Student: The target is N-acetylmuramoyl-L-alanine amidase: MPSRRNLLKTIGAAGTAGLGAVAFSGTAAAKPTVHWQPADSSNYTAADRGAGLIDWVIIHTVQGSASSAANWFQDPDADVSAHYIVAEDGYKYQSVSDINIAWHAGDWDYNKYSVGIEHGGYVSGTYEEAQYEASAKLASWLCDQYGVPKQHPTSVPSDAANPANGGIIGHSQVPSSSHTDPGSNWDWDHYIDLVNSY

The starting nanobody, numbered sequentially, is: EVKLVESGGGLVQPGGSLRLSCAASGFPISFSDMGWYRQTPGKQRDLVADINYQLGTEYGDSVKGRFTISRDNTKNTVYLQMNSLKPEDTAVYYCARITTGREYVKIYWGQGTQVTVSS

The two are predicted to dock like this:
């Protein structure tokens, strides 16, 4: 009798070959292509998160290049990470698996219940259309996978675990954050329209 | 290895000025939130000023308008310009690297530099 071991393989991040189970009613979009460049394991918290444990997608700005952030997350002295990084031209890195807790929000509750997306560039600059499109396709996929509402609420709870209040927010909206990203140059209406179009 | 080395402390008259420097090594300050704290004997360390990697600044209430934090990423150095010094500013001043991604905020400290304001 064959055993049931090894039959539960779940691919939530950039997968290897082999059979990953992405099972929906045959209408689910595929995960957008990402370059897997893993953060040092000392820069995130190992966990086993899934739908119902991810309520937020948090938008960040690197204040530098996407590749410099991806490399920085591999330095064991960084003490920070994000799940994804989207370059100005739409190239995407993944540094932390979705099931793990990346250290990006500056608030432990928001780290536990979110996926962080970094964006190459500066809050003082403009965000490129290719960057919006690549980021929004990824965010739309994350929202569908984990049950995050495709909305940008203007107020957020102090308790990140409140399921009535999920959505896509900027780093500046996190209650304990002193950071200003993505800043006033980020076009929220355009981004949310794109997220809902995919 | 993260290392922070303060300099520029000393004895100064009331109303005088000092500029503290914090030379950082083992990490680029351009990706880091940095700060200055101070401590008097028998008390906890108090925030003096911080500067995030997006150049946002905050100041303790007692130093607003008199102290200015700045950074020079090419020298990997953070500064504290202290003007209009008062005897109440006498303390050991610590440079700090502040990381906020973990379960708790983690602060990496320098060894401190003494500032004494007295006649």
């Amino acid at each position: 009798m064959p055993s049931r071991r090894n039959l539960l393989k779940t691919i939530g991040a950039a997968g290897t070959a082999g059979l990953g189970a992405v099972a929906f009613s045959g209408t689910a979009a595929a995960k957008p292509t990402v370059h897997w460049q893993p953060a040092d394991s000392s820069n995130y918290t190992a966990a086993d998160r899934g739908a119902g444990l991810i309520d937020w997608v948090i938008i960040h700005t690197v204040q530098g290049s996407a590749s410099s952030a991806a490399n920085w997350f591999q330095d064991p002295d960084a003490d920070v990470s994000a799940h994804y990084i989207v370059a100005e031209d739409g190239y995407k890195y993944q540094s932390v698996s979705d099931i793990n807790i990346a250290w990006h929000a500056g608030d432990w509750d928001y780290n536990k219940y979110s996926v962080g997306i970094e964006h190459g560039g500066y809050v003082s600059g403009t965000y490129e259309e290719a960057q919006y499109e690549a980021s929004a396709k990824l965010a739309s996929w994350l929202c569908d996978q984990y049950g995050v509402p495709k909305q940008h609420p203007t107020s957020v709870p102090s308790d990140a675990a409140n399921p009535a209040n999920g959505g896509i927010i900027g780093h500046s909206q996190v209650p304990s954050s002193s950071h200003t990203d993505p800043g006033s140059n980020w076009d929220w209406d355009h981004y949310i329209d794109l997220v809902n179009s995919y | 290895e993260v290392k922070l080395v303060e300099s520029g402390g000393g004895l100064v008259q009331p109303g005088g000025s000092l500029r503290l420097s914090c030379a950082a090594s083992g990490f680029p300050i351009s990706f880091s939130d940095m700060g200055w704290y101070r401590q008097t004997p028998g008390k906890q360390r108090d925030l003096v000023a911080d500067i995030n990697y997006q150049l946002g600044t905050e100041y303790g209430d007692s130093v607003k308008g008199r102290f200015t934090i700045s950074r020079d990423n090419t020298k990997n150095t953070v500064y504290l310009q202290m003007n209009s010094l008062k005897p109440e500013d006498t303390a050991v001043y610590y440079c700090a690297r502040i990381t906020t991604g973990r379960e708790y905020v983690k602060i990496y400290w320098g060894q401190g530099t003494q500032v004494t304001v007295s006649s």

Tutor: All structures and effects on binding here are computed, not measured.

Student: The first round is Phe31Trp + Asn52Ile + Lys106Arg. What happens?

Tutor: Binder Phe31 rests against target Val62, Ser68 and Trp72. Asn52 touches target His179 and hydrogen-bonds to the Ser178 backbone, while Lys106 grazes target Asp79. The result is a predicted loss. No reliable pose emerges, so contacts cannot explain it.

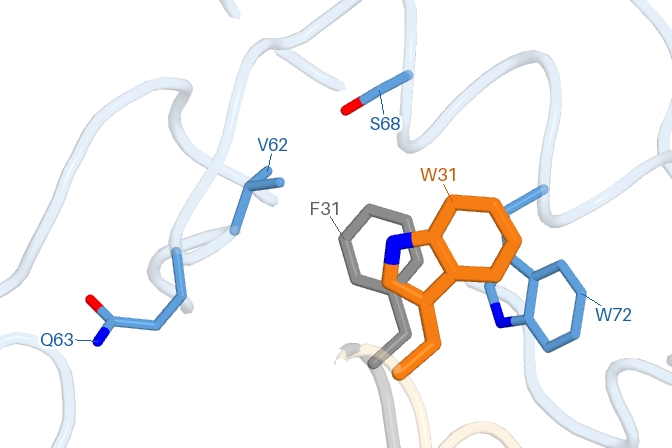
Phe31Trp is overlaid on the earlier pose, old side chain gray and new orange, with target Val62, Ser68 and Trp72 in blue. The close-ups each come from a single predicted structure, whose polar contacts are dashed; a bond that most other predictions lack is treated as absent in the text.

Student: What about Arg97Gln + Gly101Ile, in CDR3?

Tutor: Arg97 hydrogen-bonds to the backbone of target Asp77 and Ala78, and Gly101's backbone bonds to target Asn111. The calculation disfavors the pair and leaves its placement uncertain. Losing arginine's bonds may contribute.

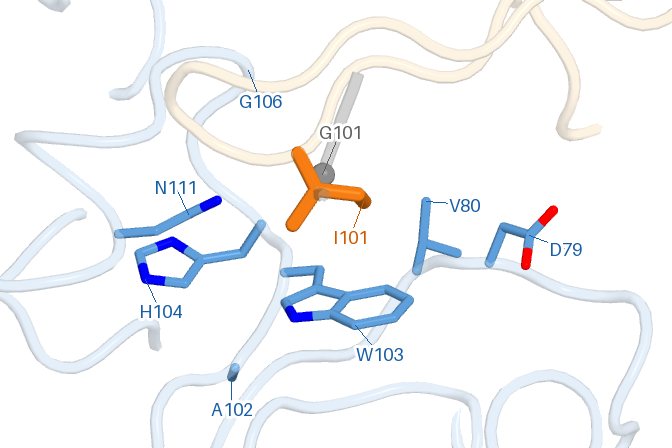
Gly101Ile is overlaid on the earlier pose near target Asp79, Trp103 and Asn111.

Student: And Phe31Glu + Thr99Ile + Tyr108Val?

Tutor: Phe31 sits on the target's Trp72 patch, while Thr99 touches target Asp79 and binder Tyr108 hydrogen-bonds to it. A loss is predicted, without a dependable pose. Putting charge on a largely nonpolar patch and removing hydroxyls beside an aspartate could both hurt.

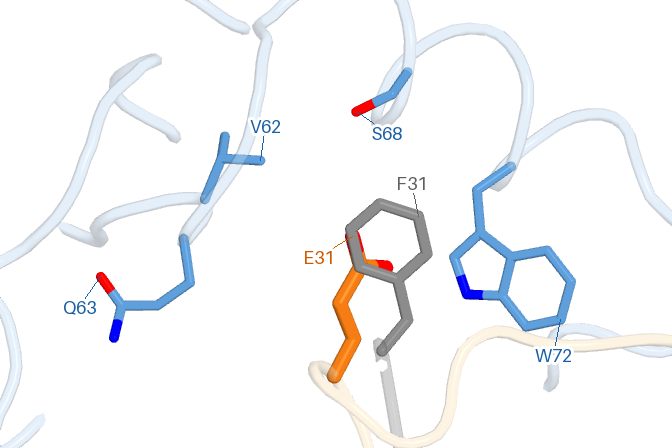
Phe31Glu appears with target Val62, Ser68 and Trp72.

Student: How does Asn52Thr + Glu103Gly fare?

Tutor: Asn52, in CDR2, contacts target Ser178 and His179, and Glu103, in CDR3, leans on target Trp108. This is a predicted gain and becomes the baseline. Thr52 keeps the His179 contact but not the Ser178 bond. Gly103 only brushes the target, yet the backbones of binder Gly101 and Arg102 gain bonds to target Gly106 and Asn111, respectively. Glycine may let the loop settle closer, though neither change is tested alone.

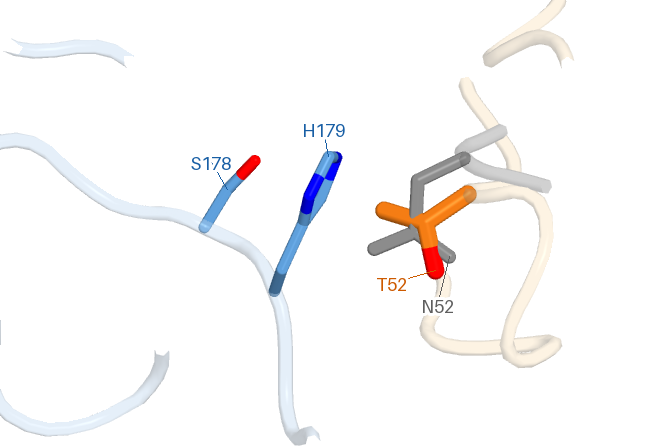
Asn52Thr is shown beside target Ser178 and His179.

Student: What does Ser32Asn + Gly101Lys + Arg102Gln do?

Tutor: Ser32, in CDR1, has no steady contact. Gly101's backbone bonds to target His104, Gly106 and Asn111, and Arg102 lies against target Trp103 and Trp108 while bonding to Asn111. The calculation strongly favors the trio, which carries forward.

Asn32 grazes target Trp72, Lys101 and Gln102 meet target Trp103, and Lys101 forms a salt bridge with target Asp79 as binder Lys106 loses its own. Binder Thr99 gains a hydrogen bond to Asp79, and Thr100 and Tyr104 reach target Gly106 and Trp108, respectively. Lysine plausibly suits an acid beside an aromatic ring, offering both a charge and a hydrocarbon stem, but the credit belongs to the set.

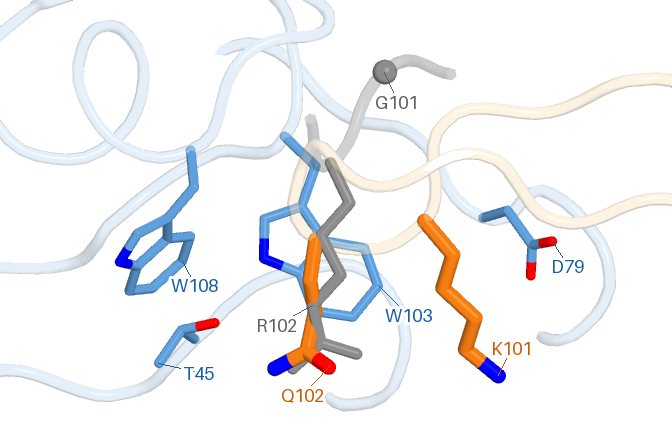
Gly101Lys + Arg102Gln is shown near target Asp79, Trp103 and Trp108, with the old binder overlaid on the new pose.

Student: And Thr100Phe alone?

Tutor: Thr100 lies against target Gly106. The change brings a predicted gain and joins the baseline. Phe100 touches the same glycine, whose exposed backbone a flat ring may cover better. Binder Lys101 loses its salt bridge, suggesting that bridge is dispensable.

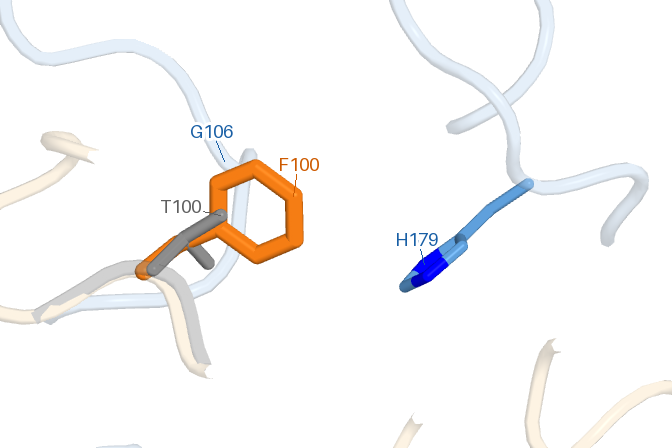
Thr100Phe appears with target Gly106 and His179.

Student: What comes of Gln54Tyr + Gly103Tyr?

Tutor: Gln54, in CDR2, touches target Gln63 and His179 and hydrogen-bonds to Asp181 and the Thr180 backbone. Gly103 skims the target around Trp108. The predicted loss is large, with no trustworthy pose. Either site may lack room for a ring.

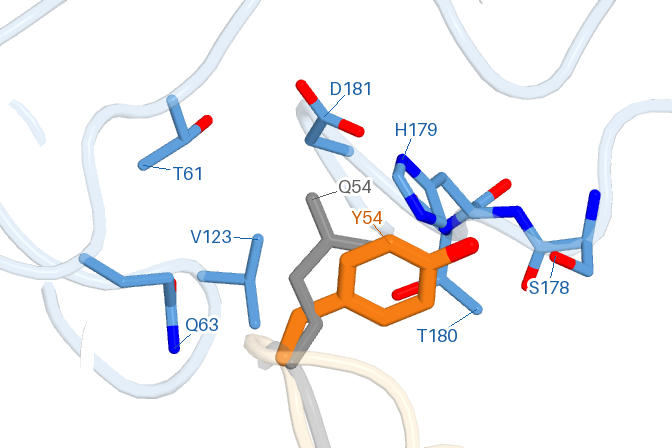
Gln54Tyr is overlaid on the earlier pose among target Gln63, His179, Thr180 and Asp181.

Student: What about its neighbor, with Tyr53Asp?

Tutor: Tyr53 nestles against target Gln63 and His179. Aspartate is strongly disfavored by the calculation, and the binder cannot be placed reliably. Since this change stands alone, the position clearly matters to the prediction. A short acid probably cannot replace the ring's broad surface.

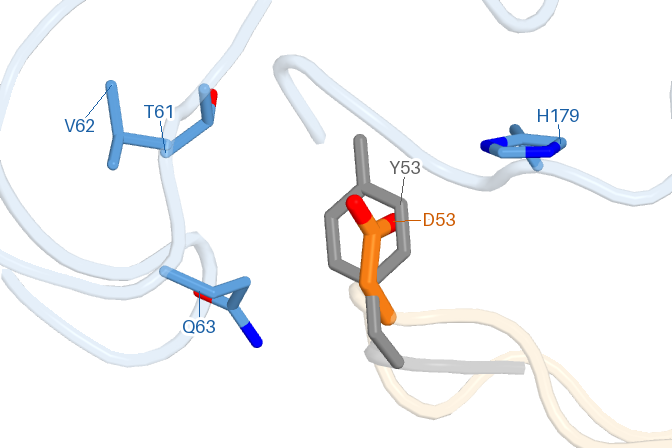
Tyr53Asp is shown with target Gln63 and His179.

Student: Suppose the round is Phe31Trp + Gly103Glu?

Tutor: Phe31 still covers target Val62, Ser68 and Trp72, and Gly103 makes only glancing contact. A large loss is predicted. Trp31 bonds to the backbone of target Val62 and Gln63, Glu103 meets target Trp108, and Lys101 regains its bridge. However, binder Val2 and Phe27 lose target Asp77 and Trp72, respectively, and Gln54's bonds rearrange. The added bulk may displace neighbors, so new hydrogen bonds need not mean improvement.

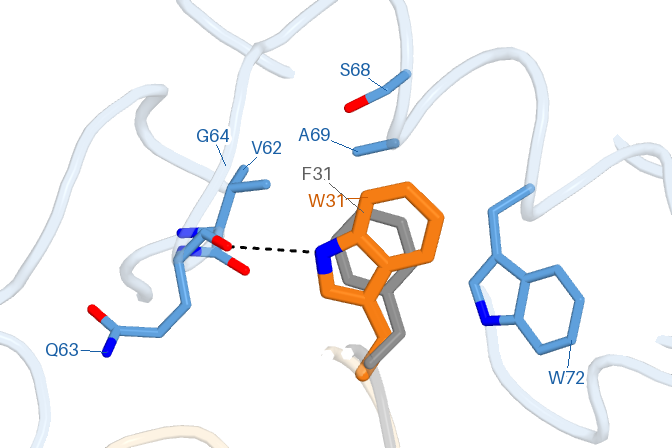
Phe31Trp appears among target Val62, Gln63, Ser68 and Trp72.

Student: How about Phe27Ile + Asp33Ser, in CDR1?

Tutor: Phe27 touches target Trp72, and Asp33 hydrogen-bonds to target His179. The calculation disfavors this pair. Ile27 still reaches Trp72, but Ser33 scarcely meets His179, which bonds to binder Gln54 instead. Aspartate may be the better partner for histidine, though losing the ring at 27 could also count.

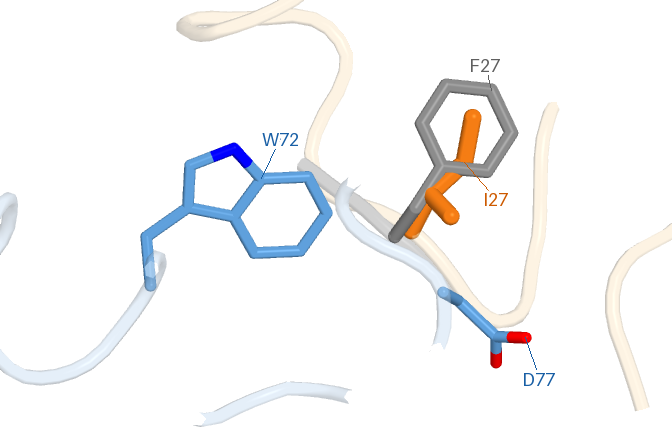
Phe27Ile is shown beside target Trp72 and Asp77.

Student: And Gln102Arg + Tyr104Pro?

Tutor: Both old residues rest on target Trp108, and Gln102 also touches target Trp103. This gives a large predicted loss and no settled pose. Proline removes a ring and restricts the backbone, possibly distorting CDR3, but arginine's share is unknown.

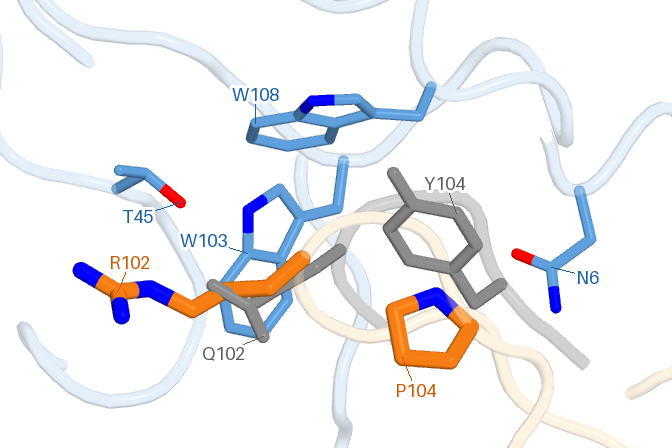
Gln102Arg + Tyr104Pro appears with target Trp103 and Trp108.

Student: What happens with Asp33Phe + Tyr108Asp?

Tutor: Asp33 bonds to target His179, and binder Tyr108 to target Asp79. The calculation strongly disfavors the combination. Its contacts are uncertain, but it replaces both bonding groups and may set one acid against another.

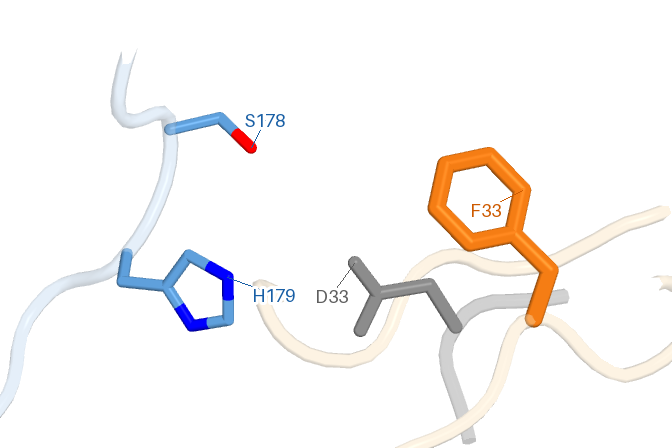
Asp33Phe is shown near target Ser178 and His179.

Student: What about Pro28Gly?

Tutor: Pro28, in CDR1, sits against target Trp72. This change alone causes a large predicted loss, leaving no convincing pose. Glycine probably sacrifices both proline's fit against the aromatic face and its stiffening of the loop.

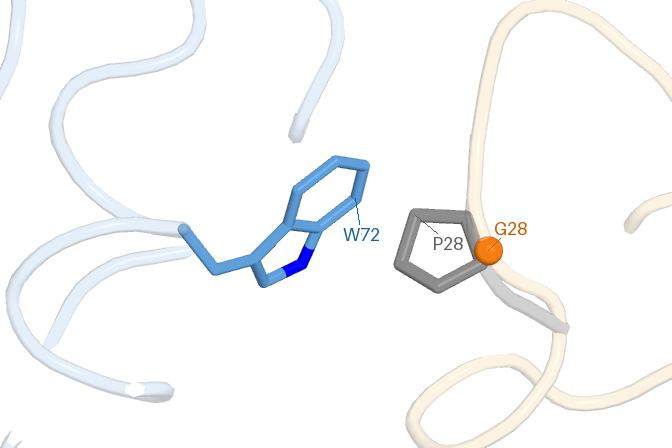
Pro28Gly is overlaid on the earlier pose beside target Trp72.

Student: How does Tyr53Thr + Gln54Ser turn out?

Tutor: Both old residues touch target Gln63 and His179, with Gln54 also bonding to Thr180 and Asp181. The pair is strongly disfavored by the calculation. The pose shifts: Thr53's backbone bonds to Gln63, and Ser54 bonds to His179, Thr180 and Asp181, but binder Val2, Asp33 and Gln102 each lose packing. Shorter side chains may draw CDR2 inward at the expense of the fit elsewhere.

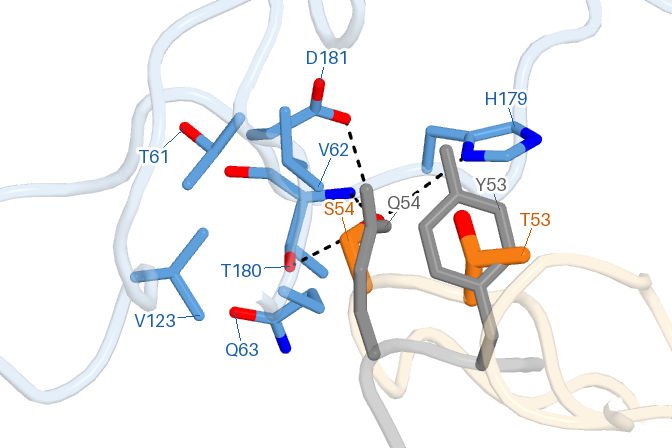
Tyr53Thr + Gln54Ser appears among target Gln63, His179, Thr180 and Asp181.

Student: And Asn32Val + Gln102Tyr?

Tutor: Asn32 grazes target Trp72, and Gln102 contacts target Trp103 and Trp108. The outcome is a large predicted loss. Without a credible pose, contacts cannot say which change is responsible.

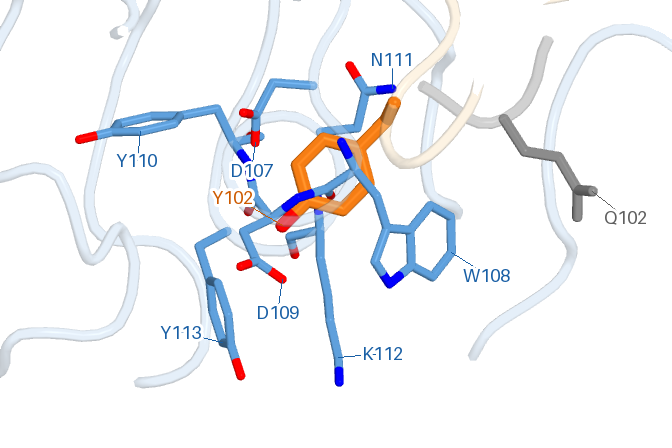
Gln102Tyr is overlaid on the earlier pose near target Asp107, Trp108 and Asn111.

Student: Which design is best overall?

Tutor: The one carrying Ser32Asn + Asn52Thr + Thr100Phe + Gly101Lys + Arg102Gln + Glu103Gly, a large predicted gain over the start with a confidently modelled interface: EVKLVESGGGLVQPGGSLRLSCAASGFPISFNDMGWYRQTPGKQRDLVADITYQLGTEYGDSVKGRFTISRDNTKNTVYLQMNSLKPEDTAVYYCARITFKQGYVKIYWGQGTQVTVSS

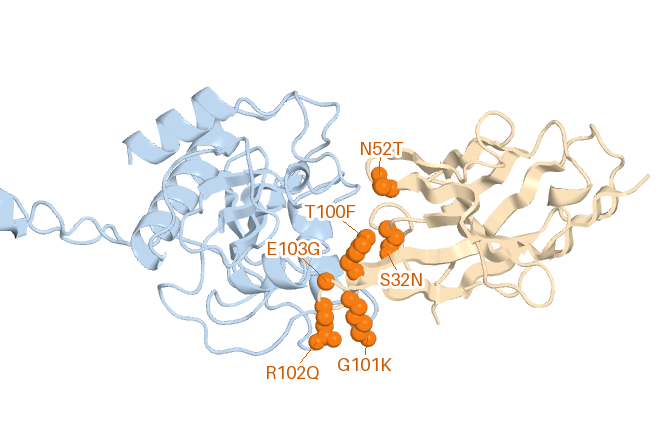
The final complex shows the target in pale blue and the binder in pale orange, with changed side chains as orange spheres.

Student: So what does this target want from a binder?

Tutor: The predictions favor nonpolar rings around target Trp72, supplied by binder Phe27, Pro28 and Phe31. Around target His179, they favor an acid at binder position 33, threonine at 52, an aromatic at 53 and glutamine's long polar reach at 54. Target Asp77 to Asp79 suits hydrogen-bond donors, namely binder Arg97, Thr99 and Tyr108. Binder Phe100 covers target Gly106, while Lys101, Gln102 and Tyr104 line target Trp103 and Trp108, with glycine preferred at binder position 103.

Single changes support Pro28, Tyr53 and Phe100 most directly, and the rest is inferred from contacts and combined changes. The predictions argue against acids at binder positions 31, 53 and 108, extra bulk at 31, 54, 102 and 103, and trading established packing for more hydrogen bonds.